Interviewer: A lone arginine sits among glutamates at one end of this site on bis(5'-nucleosyl)-tetraphosphatase [asymmetrical], from Mycoplasmatota.

The target sequence is: MKQEYSCGAIVFKIINDELNVLLVEQTLNHWGFPKGHMEKNETKQQTAIREVKEETNIDIKLIDGFEEMNTYSPLPKTMKDVTYFVAYPTSFELIKQDSEIKVVSWYPIKKARDLITYESNKEILDKALNFYMDNLKKIKPLII

The starting minibinder, 94 residues long, is: MSVEEEIERRAKVADAKISAVIGKPARAVLAAFERTVREASAGKSEEKKAEIKAELLFIFAEAHDDLLNLKRAARRKARRRIEAEERGEEPEEQ

Backbone model:
Amino acid sequence: MKQEYSCGAIVFKIINDELNVLLVEQTLNHWGFPKGHMEKNETKQQTAIREVKEETNIDIKLIDGFEEMNTYSPLPKTMKDVTYFVAYPTSFELIKQDSEIKVVSWYPIKKARDLITYESNKEILDKALNFYMDNLKKIKPLII
Amino acid sequence: MSVEEEIERRAKVADAKISAVIGKPARAVLAAFERTVREASAGKSEEKKAEIKAELLFIFAEAHDDLLNLKRAARRKARRRIEAEERGEEPEEQ
Repeated sequence: MKQEYSCGAIVFKIINDELNVLLVEQTLNHWGFPKGHMEKNETKQQTAIREVKEETNIDIKLIDGFEEMNTYSPLPKTMKDVTYFVAYPTSFELIKQDSEIKVVSWYPIKKARDLITYESNKEILDKALNFYMDNLKKIKPLII
Repeated sequence: MSVEEEIERRAKVADAKISAVIGKPARAVLAAFERTVREASAGKSEEKKAEIKAELLFIFAEAHDDLLNLKRAARRKARRRIEAEERGEEPEEQ
């Protein structure tokens, strides 16, 4: 049994008074959050921050208190854990990492949910949204 | 030429070599996905074709993503080595 670990982040940003989330589209036309494999000597949080930077060029700050994991077996004798954190950006220039990432962009939540390929990630987005709104309601209650 | 400019020049060359080695298998996975979907869904309804494609995407997307992660890891390691060499430092061991 092989065990693999990936980490990523659900990154929210308010654009024109509407909440957006950061998505990537991969070459096989599947959509999701930026994520990738843990390196030796990294924490899950460090992995998520590095992978968002590598795939999208943005710096992020993780919001403590959200950690959701999908576990699945894509092949016999292989288990994969993908851990997601919630974050906001601290820099804003999006740059696609390489040719195998087709799109890197912000999307309004409703559109993002429609674009996301896997149902489990739509469910994580729903949880992440609830968490994010709870953390922002005191700062900007009239807009969020 | 500054140290930073030489690092970027060497990193570009390394990126191209790594992409040449790993990009071919990655493209082969994409081609195999498309061929397998076409063959498995031949003669099926559009709804059934979509179901078949979704099931196969799960497997092939994982294989493709693994190759892309390998490419990115190789590029990170190469850049760290180039930076250490251009700055007169000891390379990080991994």

How do they meet?

Designer: All structures and binding outcomes here are computer predictions, not measurements. The binder's second helix runs from the target's Tyr72 and Pro74, past Lys35, to the acidic patch around that arginine, Arg50. Its first helix rests against target Leu28.

Interviewer: The first round combines F58W, F60W and R76N in the second helix. Phe58 lies against target Tyr72, Pro74 and Tyr118, Phe60 grazes Leu28, and Arg76 forms salt bridges with Glu39, Glu51 and Glu54. Which binds more tightly, variant or start?

Designer: The start is predicted to, so it remains the current lead. The variant has no reliable placement. Lost salt bridges may contribute, but no mutation can be blamed alone.

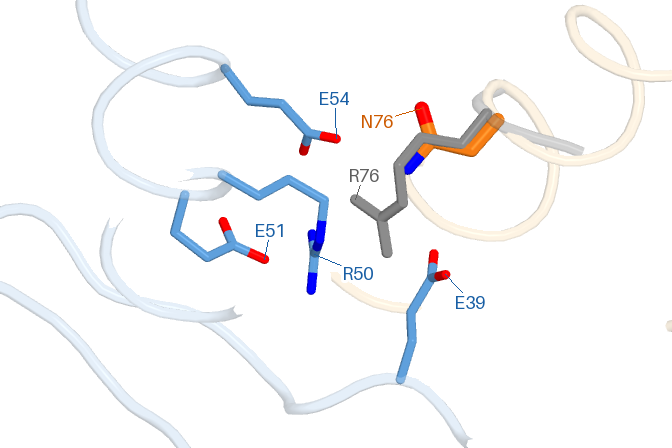
R76N overlaid on the earlier pose, with the old side chain gray, the new one orange, and target Glu39, Arg50, Glu51 and Glu54 blue. The close-ups each come from a single predicted structure, whose polar contacts are dashed; the text counts only contacts that most of the models share.

Interviewer: L30F changes a first-helix leucine touching target Leu28. Keep or toss?

Designer: Either, as predicted binding is unaffected, so leucine stays. The ring also reaches target Thr27, apparently to little net benefit.

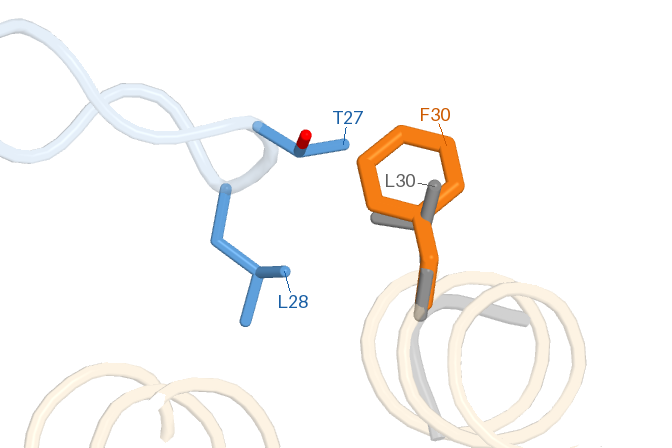
L30F beside target Thr27 and Leu28.

Interviewer: Q94E alters the binder's tail, where Gln94 brushes target Glu39. Does it bind less well?

Designer: No, just as well in the prediction, and the current lead stands. Glu94 hydrogen-bonds to target Asn41, while binder Arg75 loses its salt bridge to Asp98. A bond from a loose end may be worth little.

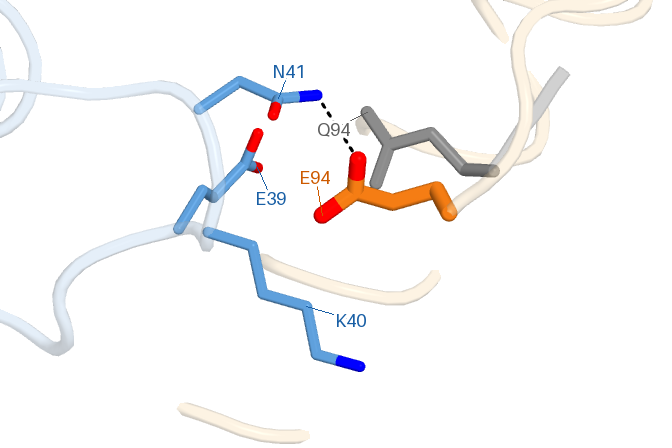
Q94E with target Glu39, Lys40 and Asn41.

Interviewer: Asp65, in the binder's second helix, pairs with target Lys35. How would D65E change engagement?

Designer: Predicted engagement is unchanged, so aspartate stays. Glutamate keeps Lys35 and adds target His30 and Lys80, but binder Asp66 loses Lys80. The longer acid seems mostly to redistribute contacts.

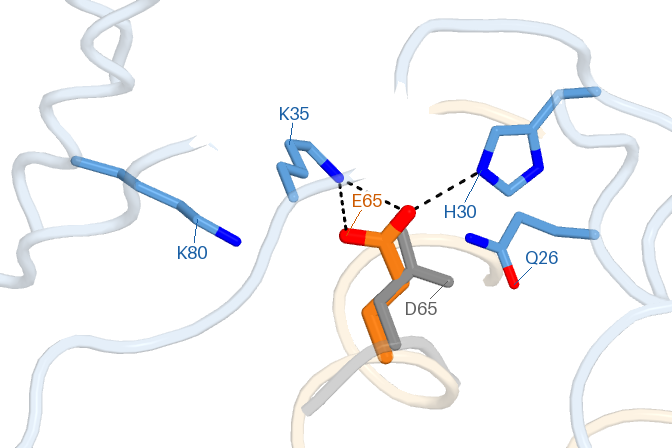
D65E among target Gln26, His30, Lys35 and Lys80.

Interviewer: Would D65I, replacing that same partner of Lys35, bind weaker or stronger?

Designer: Weaker, the prediction says, with no dependable bound structure. Since glutamate is tolerated, the position probably needs a negative charge facing the lysine.

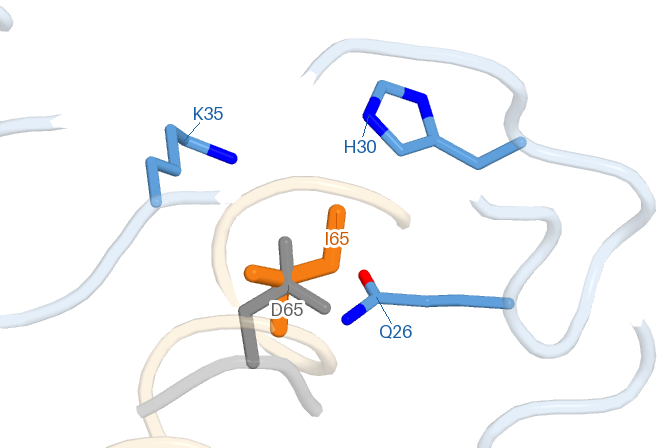
D65I near target Gln26, His30 and Lys35.

Interviewer: R76D reverses the binder's charge facing target Glu39, Glu51 and Glu54. Which binds more tightly, this or the current lead?

Designer: The current lead, by prediction. The new contacts are uncertain, but those glutamates would plausibly repel an aspartate, despite the target's nearby Arg50.

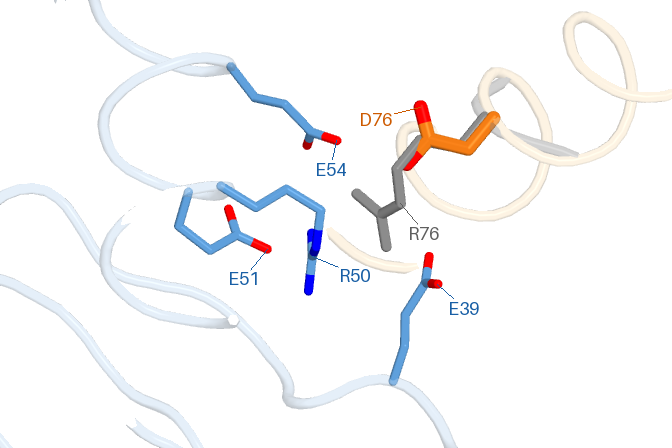
R76D overlaid on the earlier pose, with target Glu39, Arg50, Glu51 and Glu54.

Interviewer: Next come F33R, D66T and R72N together. Phe33 touches target Leu28, Asp66 bonds to His37 and Lys80 near the like-charged Glu4, and Arg72 pairs with Glu51 and Glu55. Keep or toss?

Designer: Either; computed binding holds level, and none is carried forward. Arg33 hydrogen-bonds to the backbone of target Leu28, Thr66 makes no lasting contact, and Asn72 trades the salt bridges for a hydrogen bond to Gln97. Gains and losses may cancel.

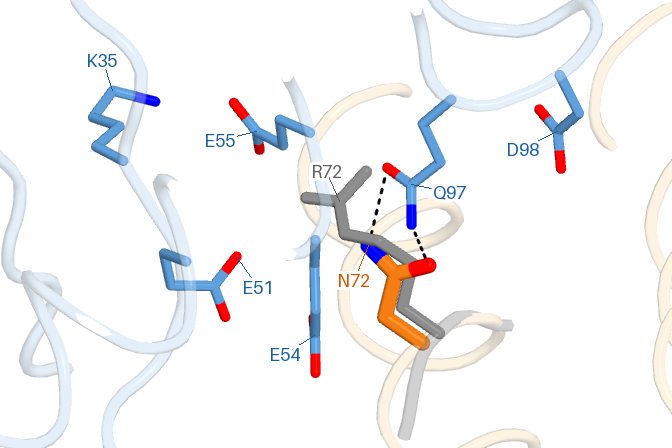
R72N with target Glu51, Glu55, Gln97 and Asp98.

Interviewer: R76Y puts a ring where the binder's arginine meets Glu39, Glu51 and Glu54. Does it bind less well?

Designer: Yes, less well, as modelled, and its position on the target is unclear. Tyrosine offers bulk and a hydroxyl, which probably cannot replace charge pairing.

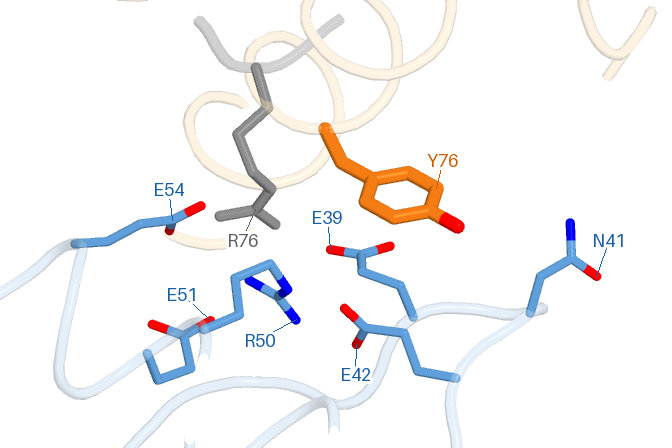
R76Y amid target Glu39, Arg50, Glu51 and Glu54.

Interviewer: Ala26, in the binder's first helix, has no consistent target contact. How would A26F change engagement?

Designer: It strengthens predicted engagement and becomes the current lead. Phe26 lies against target Glu100, and binder His64 gains hydrogen bonds to Gln26 and Thr27, although binder Asp66 loses Lys80 and Leu68 leaves Glu100. The larger side chain probably fills a gap that alanine cannot span.

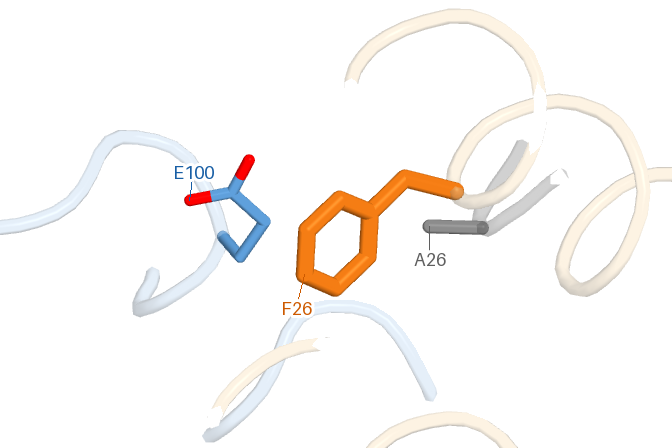
A26F beside target Glu100.

Interviewer: Binder Lys71 forms salt bridges with Asp98 and Glu100 in a target loop. Would K71R bind weaker or stronger?

Designer: Far weaker is the prediction, with no trustworthy pose to explain it. The charge is preserved, so perhaps arginine's broader tip fits this loop poorly.

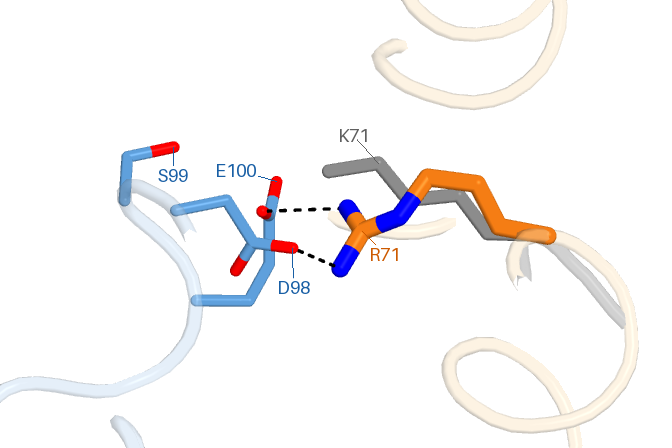
K71R with target Asp98, Ser99 and Glu100.

Interviewer: Binder Leu68 now rests against target Asp98 and Ile101. Which binds more tightly, L68I or the current lead?

Designer: The current lead is expected to. The variant's contacts are unresolved, but isoleucine branches closer to the backbone, which may suit this helical position less well.

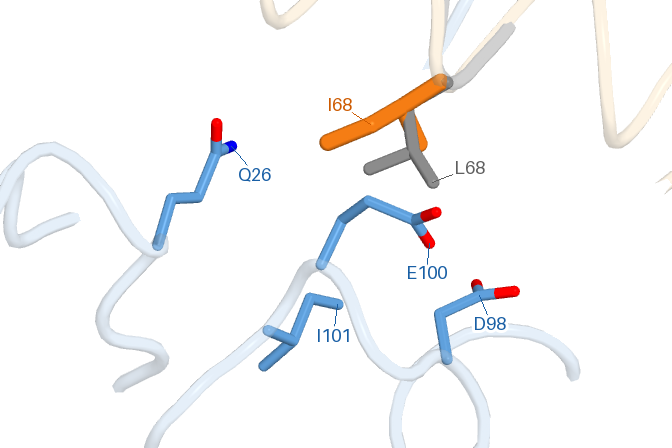
L68I near target Gln26, Asp98, Glu100 and Ile101.

Interviewer: R76K replaces the binder arginine now paired with target Glu39 and Glu54. Keep or toss?

Designer: Toss; predicted binding worsens sharply, and no convincing arrangement emerges. Positive charge alone seems insufficient. Arginine's reach and its flat, hydrogen-bonding guanidinium group may be needed to span these glutamates.

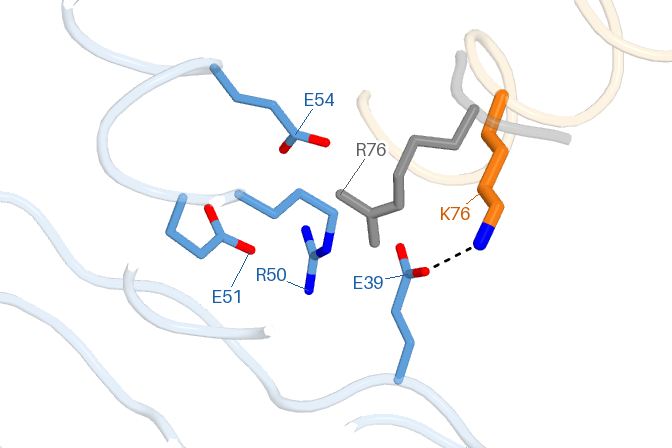
R76K facing target Glu39, Arg50, Glu51 and Glu54.

Interviewer: K71V changes the binder's partner for Asp98 and Glu100. Does it bind less well?

Designer: Yes, much less well by prediction, with no settled pose. Valine is short and uncharged. Taken with the arginine result, this suggests that lysine's charge and shape both matter.

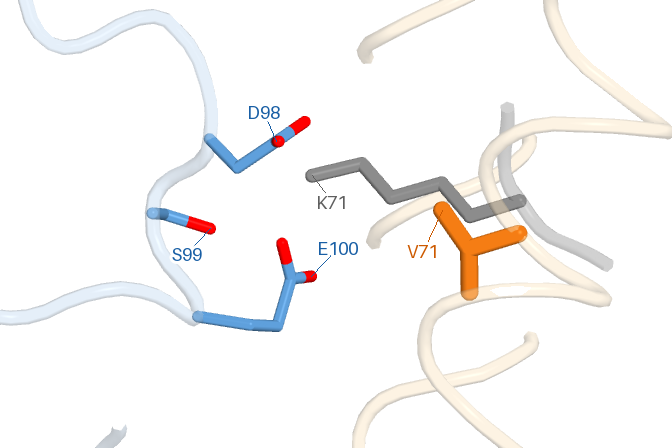
K71V beside target Asp98, Ser99 and Glu100.

Interviewer: Binder Leu30 now only skims target Leu28. How would L30K change engagement?

Designer: It strengthens modelled engagement, so Lys30 joins Phe26 in the current lead. It lies along target Thr27 and Leu28 and hydrogen-bonds to the Thr27 backbone, while binder His64 and Asp65 shift contacts toward His30. A long chain with a polar tip may offer what phenylalanine does not, though that earlier variant also lacks Phe26.

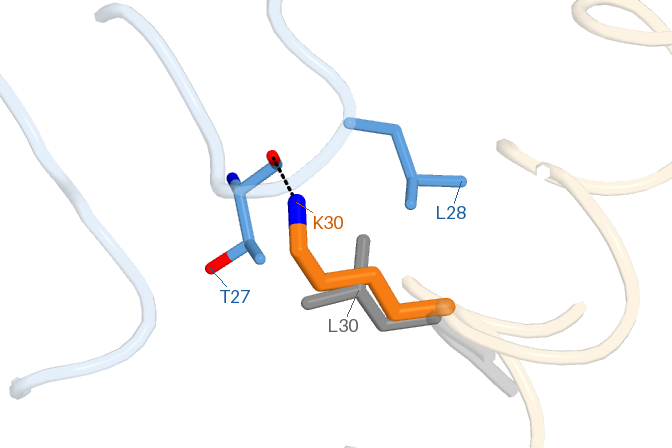
L30K with target Thr27 and Leu28.

Interviewer: Would F26L, changing the binder ring against target Glu100, bind weaker or stronger?

Designer: Probably neither; the predictions are roughly equal, and Phe26 stays. Leucine also reaches Glu100, suggesting that nonpolar bulk matters more than aromaticity.

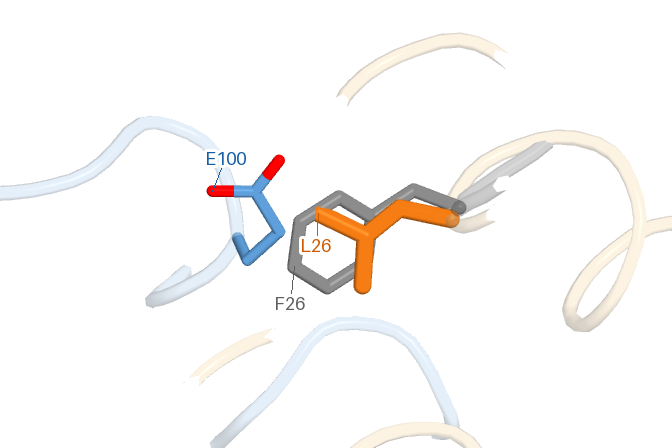
F26L next to target Glu100.

Interviewer: This round combines L57F, F58R and H64F. Leu57 touches target Leu28 and His30, Phe58 meets Tyr72, Pro74 and Tyr118, and His64 contacts Gln26, Leu28 and His30. Which binds more tightly, variant or current lead?

Designer: The current lead, by a wide predicted margin. The variant cannot be placed with confidence. It may disrupt close packing, but the individual effects cannot be separated.

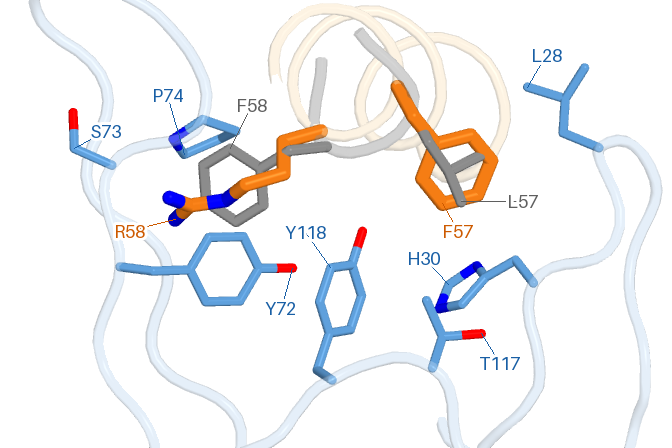
L57F and F58R with target Leu28, His30, Tyr72, Pro74 and Tyr118.

Interviewer: R76Y returns, now alongside Phe26 and Lys30, replacing the partner of target Glu39 and Glu54. Keep or toss?

Designer: Toss; computed binding is far worse. Tyr76 finds no stable contact, and binder Asp65 loses its hydrogen bond to target His30. The first-helix changes apparently cannot make up for the arginine.

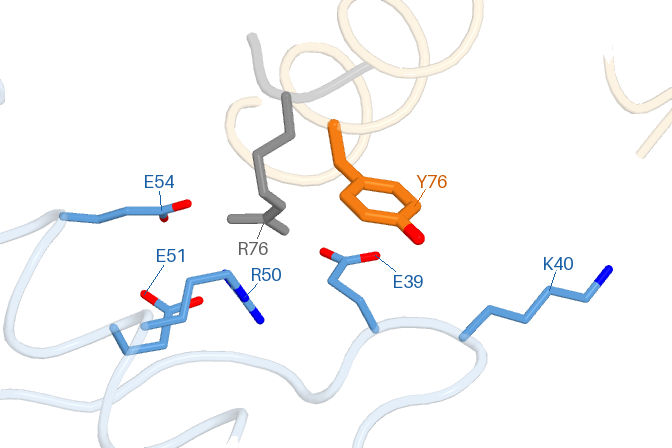
R76Y near target Glu39, Lys40, Arg50, Glu51 and Glu54.

Interviewer: Now take E62S, L68Q and R72K. Glu62 contacts target Tyr72, Pro74 and Lys80 close to Glu4, Leu68 touches Asp98, and Arg72 pairs with Glu51, Glu55 and Asp98. Does the variant bind less well?

Designer: No, it is predicted to bind better, and all three enter the current lead. Ser62 touches target Pro74 and hydrogen-bonds to Lys80, Gln68 hydrogen-bonds to Gln26, and Lys72 keeps Glu51 and Glu55 while bonding to the Lys35 backbone. Less repulsion from Glu4 and better polar pairing could both help, but no single mutation can take the credit.

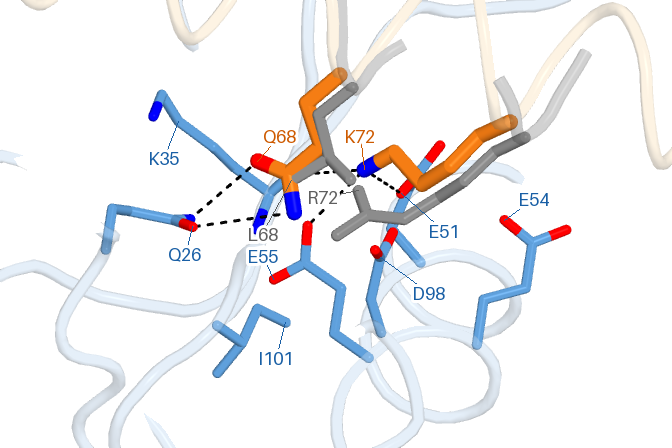
R72K and L68Q among target Gln26, Lys35, Glu51, Glu55 and Asp98.

Interviewer: Binder Arg75 forms a salt bridge with target Asp98. How would R75K change engagement?

Designer: It leaves predicted engagement unchanged, and arginine stays. Lys75 holds no regular contact, so that bridge seems dispensable, perhaps because binder Lys71 also pairs with Asp98.

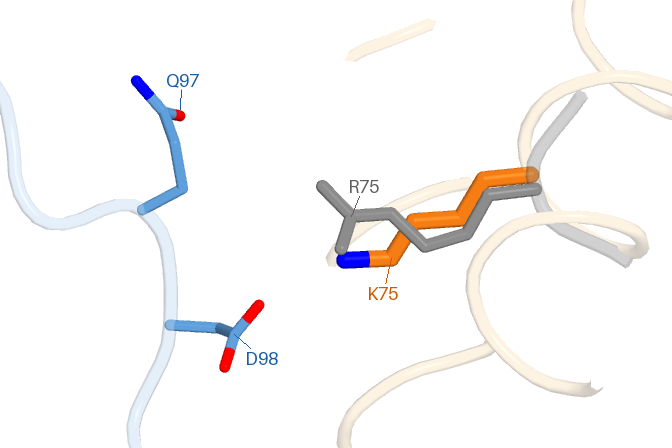
R75K beside target Gln97 and Asp98.

Interviewer: Which design comes out best overall?

Designer: The one carrying A26F, L30K, E62S, L68Q and R72K. It has a confidently modelled interface and is predicted to bind far better than the start.

Its sequence is: MSVEEEIERRAKVADAKISAVIGKPFRAVKAAFERTVREASAGKSEEKKAEIKAELLFIFASAHDDLQNLKKAARRKARRRIEAEERGEEPEEQ

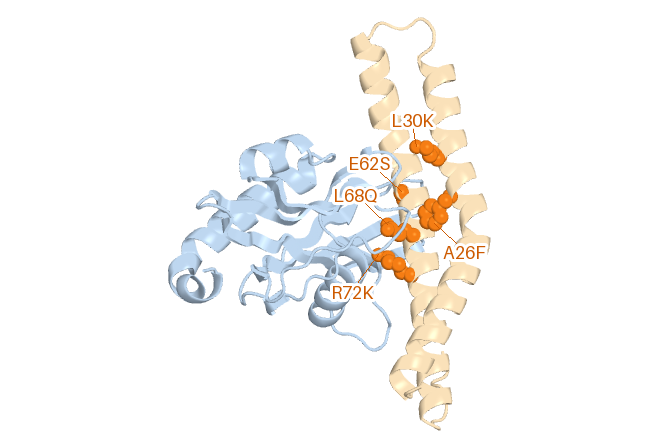
The final complex, with the target pale blue, the binder pale orange, and side chains that differ from the start as orange spheres.

Interviewer: So what does this target want from a binder?

Designer: The predictions favor specific charged side chains along the second helix: Arg76 for the target's Glu39, Glu51 and Glu54, Lys71 for Asp98 and Glu100, and an acid at 65 for Lys35. On the first helix, they favor phenylalanine or leucine at 26 against target Glu100, and lysine at 30 along Thr27 and Leu28. Binder Ser62, Gln68 and Lys72 are favored as a set.

Binder Leu57, Phe58 and His64 supply packing around target Leu28, His30 and Pro74, and look worth preserving, though they change only in combinations. Binder Asn69 bonds to target His37, but no mutation tests its importance. Positions 75 and 94 tolerate the swaps tried.

The predictions argue against a nonpolar residue at 65, isoleucine at 68, and removing the positive charge at 71 or 76. They also warn against treating lysine and arginine as interchangeable: the target's glutamate patch favors arginine at 76, while its acidic loop favors lysine at 71.